The binder covers a patch of a YCII-related domain-containing protein from an Actinomycetes bacterium, where loops run between helices and the edges of strands. Small and nonpolar side chains make up the middle of this surface, with acidic ones around the rim.

Target sequence: MFVIFGNYTAPLDEVDSHREAHLAFIGELVASGNVVASGRRAEGDGSALVLSAGSRDEALALFDNDPYVTAGVVEYELAAEFTAGAKAPGLESYS

Starting binder, a nanobody (VHH): EVQLVESGGGVVQPGGSLRLSCVASRIIISDHSMAWYRQTPGNQRDWLATITRRGYTNYADSVKGRFTVSRDNAKNTVYLQMNSLRPEDTALYYCRDFPPKYWGQGTLVTVSS

Predicted structure:
């Protein structure tokens, strides 16, 4: 399991101009089971995501075609890697 | 401390071109997203362009199609190519790493006939 930060590289209004395409992209990753959760950080300077992937390189590579990345408004970084020990109902298959 | 030194400003006629340079020290620009801003007297600094670590670029609508940001990581330098310049492009231009932590002196661009 991985925690990934998306960090804004442009003003928020410029980031938001790509938001519809970005949300569609994230929705596909949620449907595939790679993204467990995704949302904006309270500080307003980016996002946080919880991911399931085989490795850290695989986890980061999931976002290579994110419309935010290709538009130059977000960069992703690994914040943490962990093994899921305690899990909410419905998340039992994650490790 | 980080130093970002802008240069290449000057006086140019409308429709002209300039290339600004930003030389960085004490940071390796290949590890950073770099951005250009400009400021007119009495106003806040306006974001113009970003170049990400991977080389993706993004531009404010006011400069899109006329300005091009680029980098030369070997020279630790960021460029702003400005074409089709207009009088409203007259400003003090700043380069910095993103997110913003430091503002240098800038380089003055004057577009006038």
């Amino acid at each position: 399991m991985f925690v990934i930060f998306g960090n804004y590289t442009a003003p928020l209004d410029e980031v938001d101009s790509h938001r519809e395409a970005h949300l569609a992209f994230i929705g596909e990753l949620v449907a595939s089971g790679n993204v467990v959760a995704s949302g904006r950080r309270a500080e307003g300077d980016g996002s946080a995501l919880v991911l399931s992937a085989g490795s850290r390189d695989e986890a980061l590579a999931l976002f290579d075609n994110d419309p935010y990345v290709t538009a130059g408004v977000v960069e992703y970084e690994l914040a943490a890697e962990f093994t899921a020990g305690a899990k909410a109902p419905g998340l039992e298959s994650y490790s | 401390e980080v130093q970002l030194v802008e240069s290449g400003g000057g006086v140019v006629q409308p429709g002209g071109s300039l290339r600004l340079s930003c030389v960085a020290s004490r940071i390796i620009i290949s590890d950073h997203s770099m951005a250009w801003y400009r400021q007119t007297p009495g106003n806040q600094r306006d974001w113009l362009a970003t170049i990400t670590r991977r080389g993706y670029t993004n531009y404010a609508d006011s400069v899109k199609g006329r300005f091009t940001v680029s980098r030369d990581n070997a020279k630790n330098t960021v460029y702003l190519q400005m074409n089709s310049l207009r009088p409203e492009d007259t400003a003090l231009y700043y380069c910095r790493d993103f997110p913003p932590k430091y503002w240098g002196q800038g380089t003055l661009v004057t577009v006038s006939s």

Numbering runs sequentially along each chain rather than by an antibody scheme. However plausible they seem, all structures and binding effects here are computed, not measured.

Most starting contacts come from the binder's CDR2, helped by S33 in CDR1 and the framework residue W47, which lies against the target's A10, P11 and E14. Each candidate adds substitutions to the baseline, the best design so far, which is initially the starting nanobody.

The first candidate changes T to V at position 52, and in the prediction it looks like a step backward. The binder's T52 packs against the target's G72 and E75, whereas the valine variant has no dependable placement. The two side chains are almost the same size, so the threonine hydroxyl may matter, perhaps because it suits an acidic neighbor better than a methyl does.

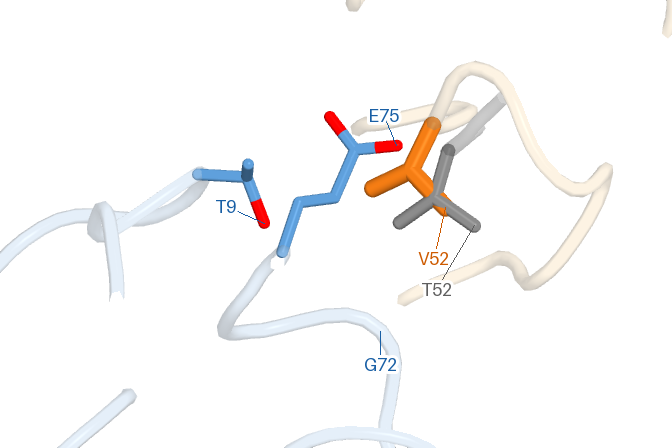
T to V at binder position 52, with the old side chain gray, the new one orange, and target T9, G72 and E75 blue. Throughout, dashed lines are the polar contacts of just the one model drawn; the discussion ignores those that don't recur across predictions.

Carrying Y to S at position 56, the nanobody is predicted to be a weaker binder than the baseline. Its Y56 rests on the target's helical residues V69 and T70, and with serine the complex becomes uncertain. Serine keeps a hydroxyl but gives up the ring, which probably supplies the useful packing surface.

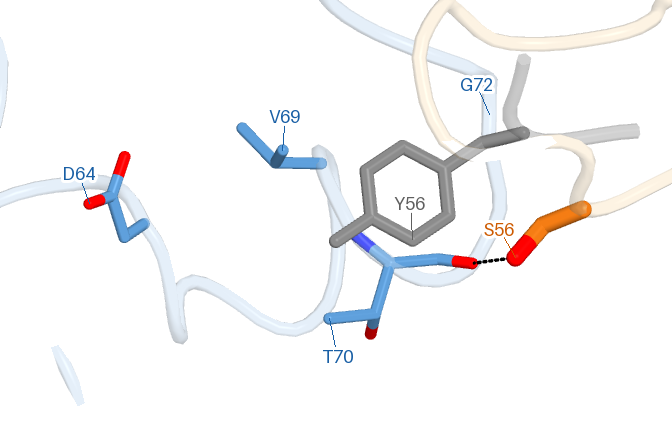
Y to S at binder position 56, beside target D64, V69, T70 and G72.

A variant combining S to G at position 33, T to I at 52 and Y to W at 56 performs worse than the baseline in the model. No reliable arrangement emerges. Glycine removes the hydroxyl that bonds to the target's E75, while isoleucine and tryptophan add bulk at existing packing sites. Any of these could be responsible.

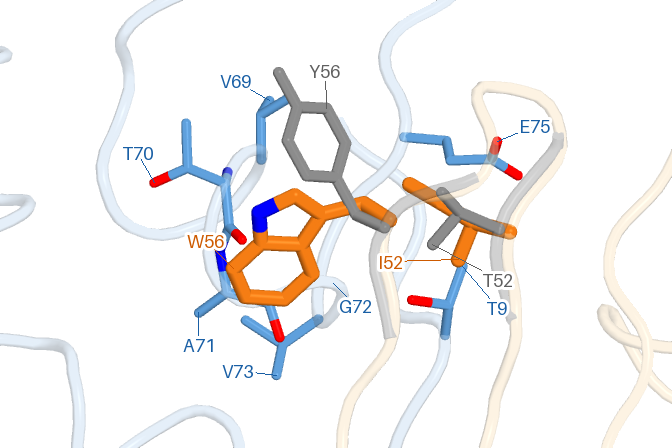
T to I at 52 and Y to W at 56, overlaid on the baseline pose near target V69, T70, G72 and E75.

With T to Y at position 50, Y to H at 56 and T to V at 57, computed affinity declines. The binder's T50 packs on the target's T9 and hydrogen-bonds to its backbone, a close fit that tyrosine may crowd. Histidine also shrinks the ring over target V69, while binder T57 only grazes target A71 and G72. The variant's pose is too uncertain to separate these effects.

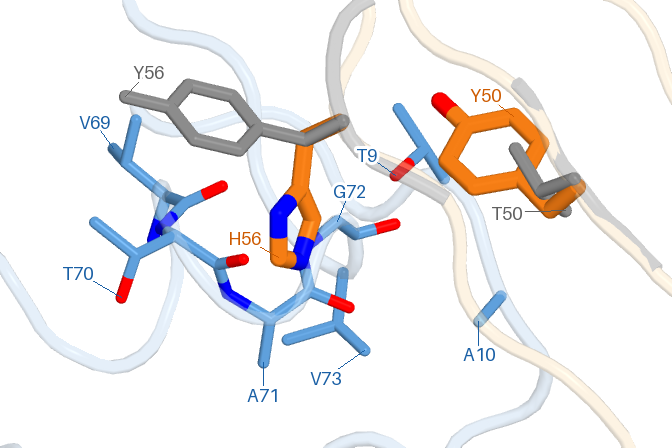
T to Y at 50 and Y to H at 56, overlaid on the baseline pose near target T9, A10, V69 and T70.

What R to K at position 53 produces is weaker predicted binding. The binder's R53 packs against the target's E75, forms a salt bridge with it and reaches it through a backbone hydrogen bond. Lysine keeps the charge, yet yields no trustworthy complex. A positive charge alone is apparently not enough, and side-chain shape or hydrogen-bond geometry may count.

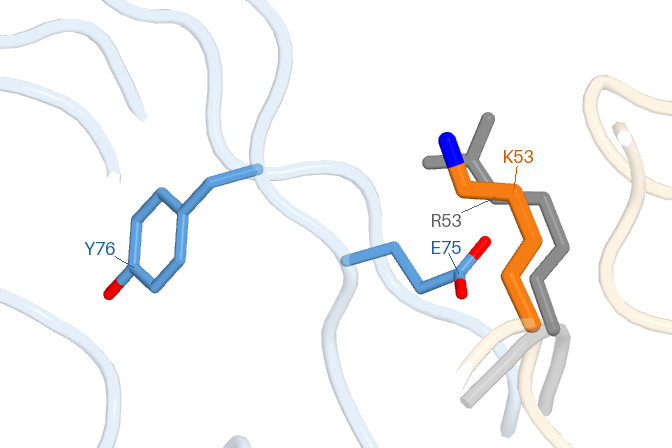
R to K at binder position 53, beside target E75 and Y76.

The mutant with T to R at position 50 looks like a loss in the calculation. The short binder threonine fits against the backbone of target T9, but the arginine variant cannot be placed with confidence. As with tyrosine, a large side chain may simply lack room here.

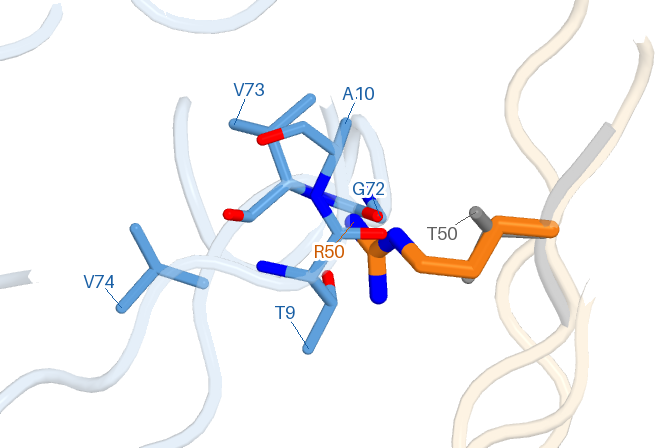
T to R at 50, overlaid on the baseline pose near target T9, A10, G72 and V73.

Carrying Y to Q at position 56 and Y to H at 59, the binder is expected to hold the target less well than the baseline. Its binding mode is unresolved. Binder Y59 merely brushes target E14, so suspicion falls on trading the ring over target V69 and T70 for a flexible amide, though neither substitution is tested alone.

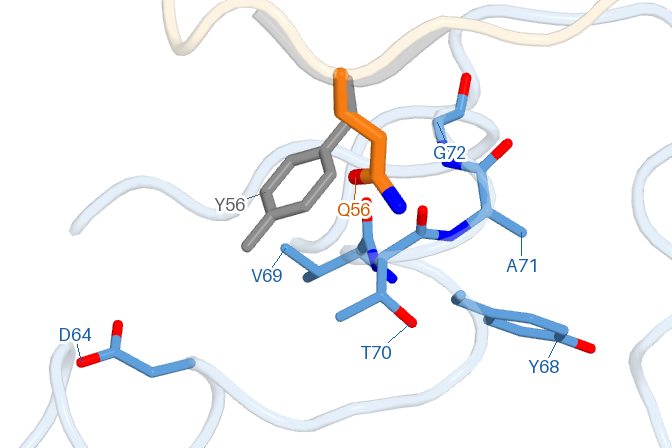
Y to Q at 56, overlaid on the baseline pose near target V69, T70 and G72.

Against the target, the variant with R to H at position 54 is predicted to perform worse. The binder's R54 makes a salt bridge with the target's D64, and the histidine version finds no convincing pose. Histidine is shorter and mostly uncharged at neutral pH, which likely makes it a poor partner for that aspartate.

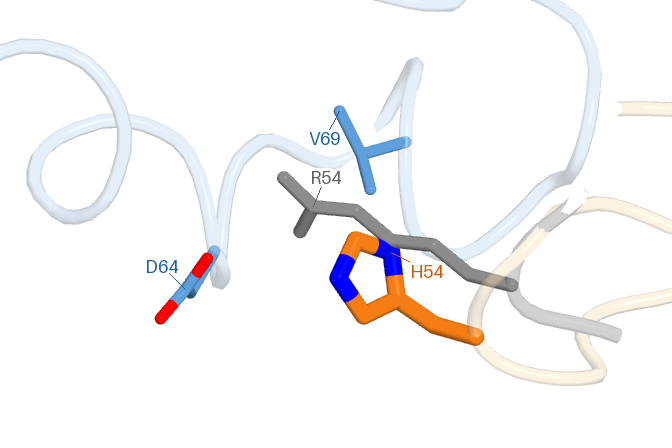
R to H at binder position 54, beside target D64 and V69.

In silico, affinity falls with S to G at position 33, Y to N at 56 and F to L at 98. The baseline's S33 touches target T9 and E75, its Y56 covers target V69 and T70, and its F98 skims target Y8 and T9. All the replacements are smaller, so lost packing is plausible, but the model offers no firm structure to confirm it.

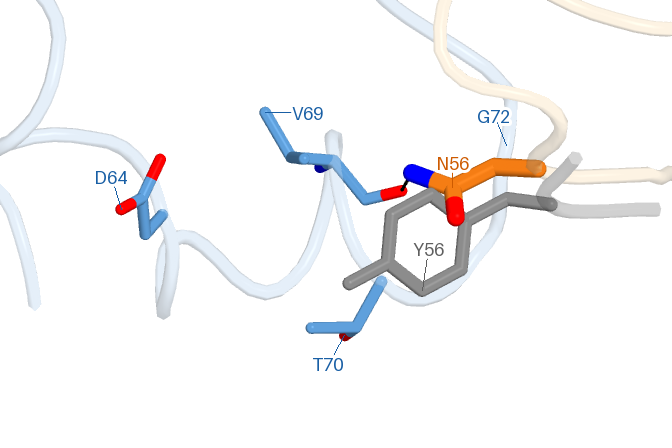
Y to N at binder position 56, beside target D64, V69, T70 and G72.

Together, S to A at position 33 and N to K at 58 produce tighter predicted binding. The binder's A33 still packs on target T9, although the hydrogen bond to target E75 is gone. At binder position 58, asparagine hydrogen-bonds to target E14 and packs on E14, G72 and V73. Lysine gives up G72 but keeps the other packing, forms a salt bridge with E14 and hydrogen-bonds to target H18.

A long, positive side chain suits this acidic spot and may explain the gain, though alanine's share is unknown. Both substitutions enter the baseline, in which binder F98 now packs on target T9 and binder R53 also bonds to the backbone of target Y76.

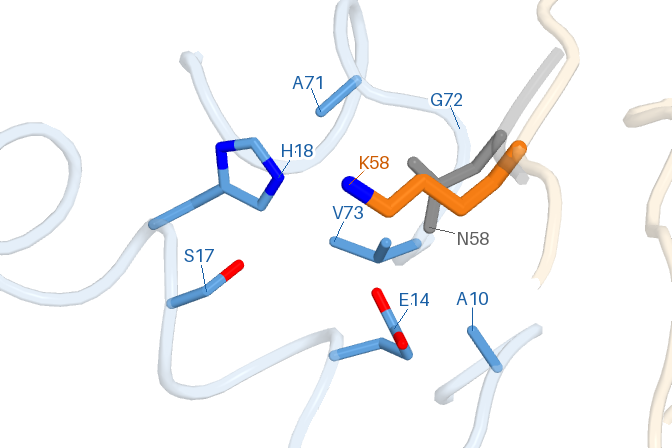
N to K at binder position 58, beside target E14, S17, H18 and V73.

The mutant with A to L at position 33 and T to I at 57 looks like a long step backward in the model. It has no well-defined pose. Binder T57 hardly meets target A71, whereas binder A33 sits directly against target T9, so crowding by leucine is a reasonable, unproven explanation.

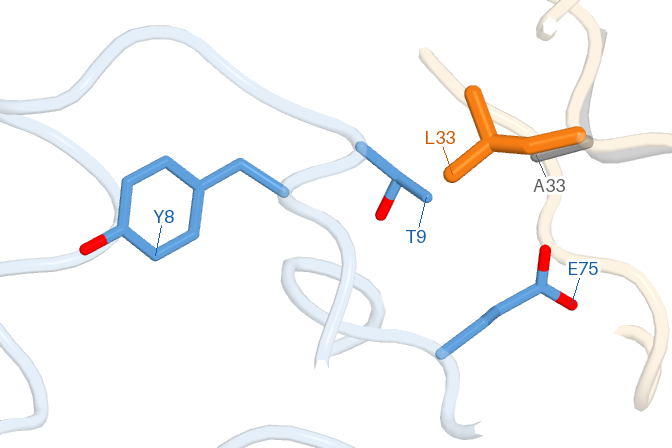
A to L at 33, overlaid on the baseline pose near target Y8, T9 and E75.

Carrying R to T at position 53, T to I at 57 and F to Q at 98, the nanobody is predicted to be a far weaker binder. These substitutions remove the charge paired with target E75, enlarge a peripheral side chain and take the ring off target T9. With the complex left in doubt, this candidate cannot tell us which matters.

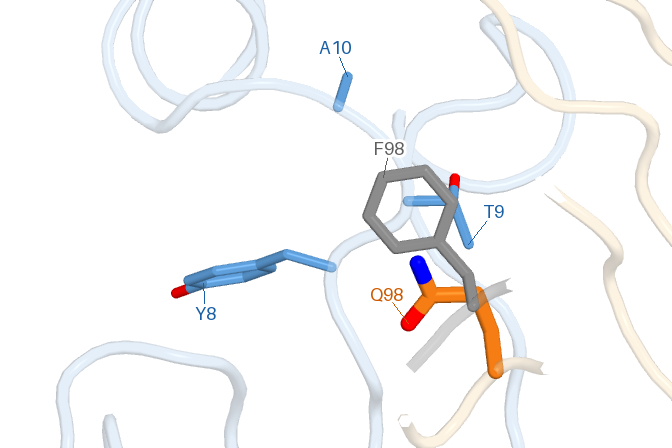
F to Q at binder position 98, beside target Y8, T9 and A10.

The variant with R to K at position 53, F to L at 98 and P to D at 100 performs much worse than the baseline in the calculation. Again the placement is unreliable. Lysine at 53 is already unfavorable alone, and leucine alters the packing on target T9. Binder P100 has no lasting target contact, and the effect of replacing it is hidden among the others.

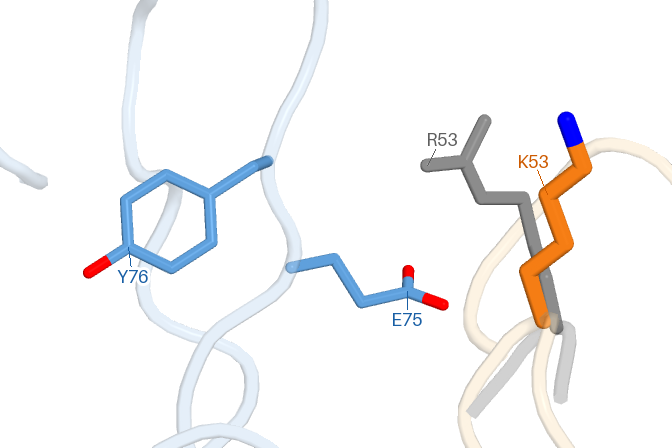
R to K at 53, overlaid on the baseline pose near target E75 and Y76.

With only F to Q at position 98, computed affinity drops sharply. The binder's phenylalanine packs on target T9, while the glutamine variant settles into no credible pose. The ring probably provides a nonpolar surface that an amide cannot. This substitution could by itself account for the decline of the earlier triple mutant containing it.

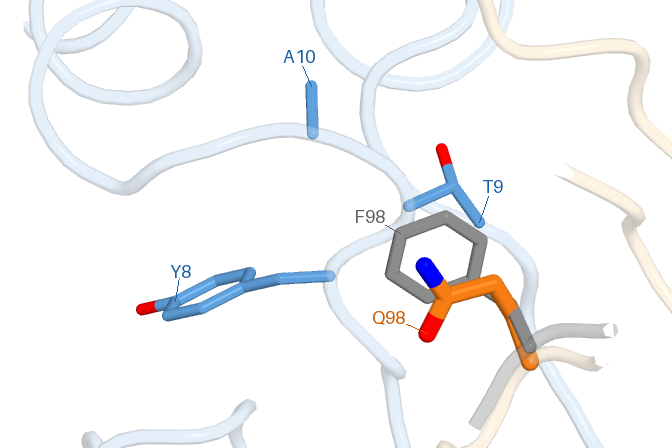
F to Q alone at binder position 98, near target Y8, T9 and A10.

What I to V at position 29, R to T at 53 and P to K at 99 produce is stronger predicted binding. Binder position 29 makes no sustained contact before or after. Binder T53 loses arginine's salt bridge to target E75 and its bond to target Y76, but keeps the packing and backbone hydrogen bond to E75 and adds a side-chain hydrogen bond to it. Binder K99 forms a salt bridge with target E77, where proline had no steady partner.

All three substitutions are carried forward, and none can take sole credit. Position 53 evidently can do without a charge in this setting, so a substitution seen in a losing combination need not be harmful itself.

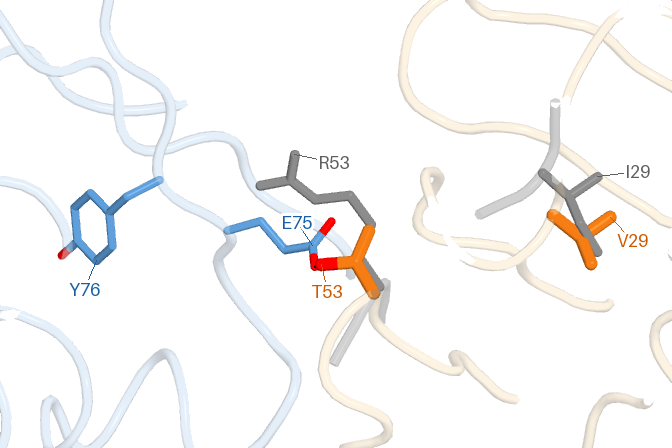
R to T at binder position 53 and I to V at 29, with target E75 and Y76.

The mutant with Y to R at position 56 and K to Y at 58 looks like a major setback in the prediction. The binder shifts: its R56 pairs with target E28 instead of covering V69 and T70, and its Y58 lies on target L62 and N65, away from E14, H18 and V73. Binder A33, W47 and T52 also lose their packing on target T9, E14 and G72, respectively. The new salt bridge apparently cannot repay the disruption of the original interface.

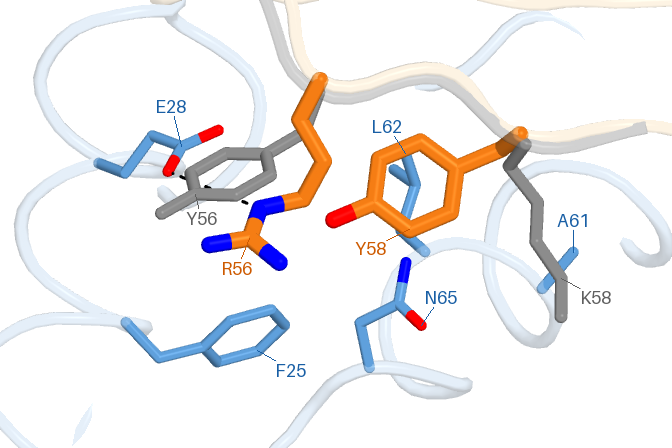
Y to R at 56 and K to Y at 58, with the old binder overlaid on the new pose near target E28, L62 and N65.

Carrying R to K at position 54, Y to K at 56 and K to R at 99, the binder is expected to be much weaker than the baseline. No secure pose is found. The swaps at 54 and 99 preserve the charges facing target D64 and E77 but change their geometry. Putting a charge in place of the ring over target V69 and T70 is more drastic, and is a likely contributor.

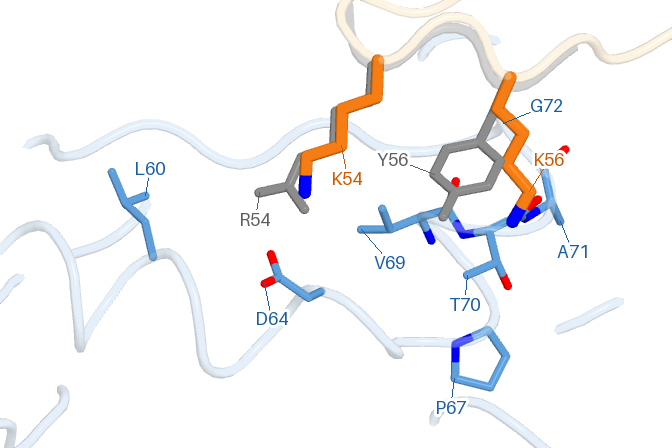
R to K at 54 and Y to K at 56, overlaid on the baseline pose near target D64, V69 and T70.

The variant with P to D at position 100 performs better than the baseline in the model, and the substitution is kept. Neither residue touches the target consistently, and the salt bridge between binder K99 and target E77 disappears. The contacts do not explain this gain, although removing a proline might let CDR3 sit more comfortably.

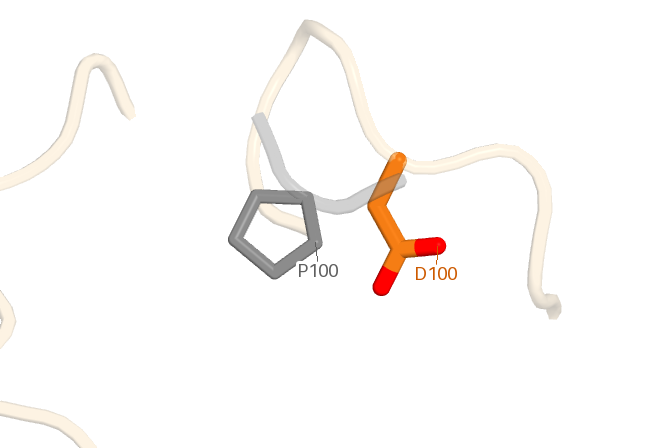
P to D at binder position 100, with the old binder overlaid on the new pose and no target residue close enough to draw.

That candidate is the best design overall, predicted to bind far better than the start, with a moderately confident interface. It carries I to V at position 29, S to A at 33, R to T at 53, N to K at 58, P to K at 99 and P to D at 100.

Final sequence: EVQLVESGGGVVQPGGSLRLSCVASRIIVSDHAMAWYRQTPGNQRDWLATITTRGYTKYADSVKGRFTVSRDNAKNTVYLQMNSLRPEDTALYYCRDFKDKYWGQGTLVTVSS

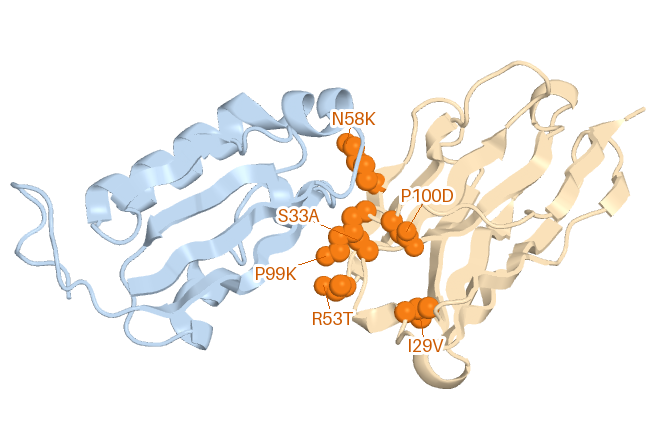
The final complex, with the target pale blue, the binder pale orange and side chains that differ from the start as orange spheres.

For this target, the predictions favor close packing on its loops and well-placed partners for its acidic rim. Around target T9, they favor small side chains at binder positions 33 and 50, alanine and threonine, flanked by aromatics: W47 on target A10, P11 and E14, and F98 along target Y8 to P11. Tyrosine is preferred at binder position 56, over target V69 and T70. Every candidate replacing it fares worse, although only serine is tested alone.

At the rim, the models favor binder K58 for target E14 and H18, binder R54 for target D64, and threonines at binder positions 52 and 53 beside target E75. Aspartate is favored over proline at binder position 100, and the salt bridge from binder position 99 appears dispensable. The predictions argue against bulk at 33 or 50, against losing the rings at 56 or 98, and against assuming that similar residues are interchangeable, whether valine for threonine at 52 or lysine for arginine at 53.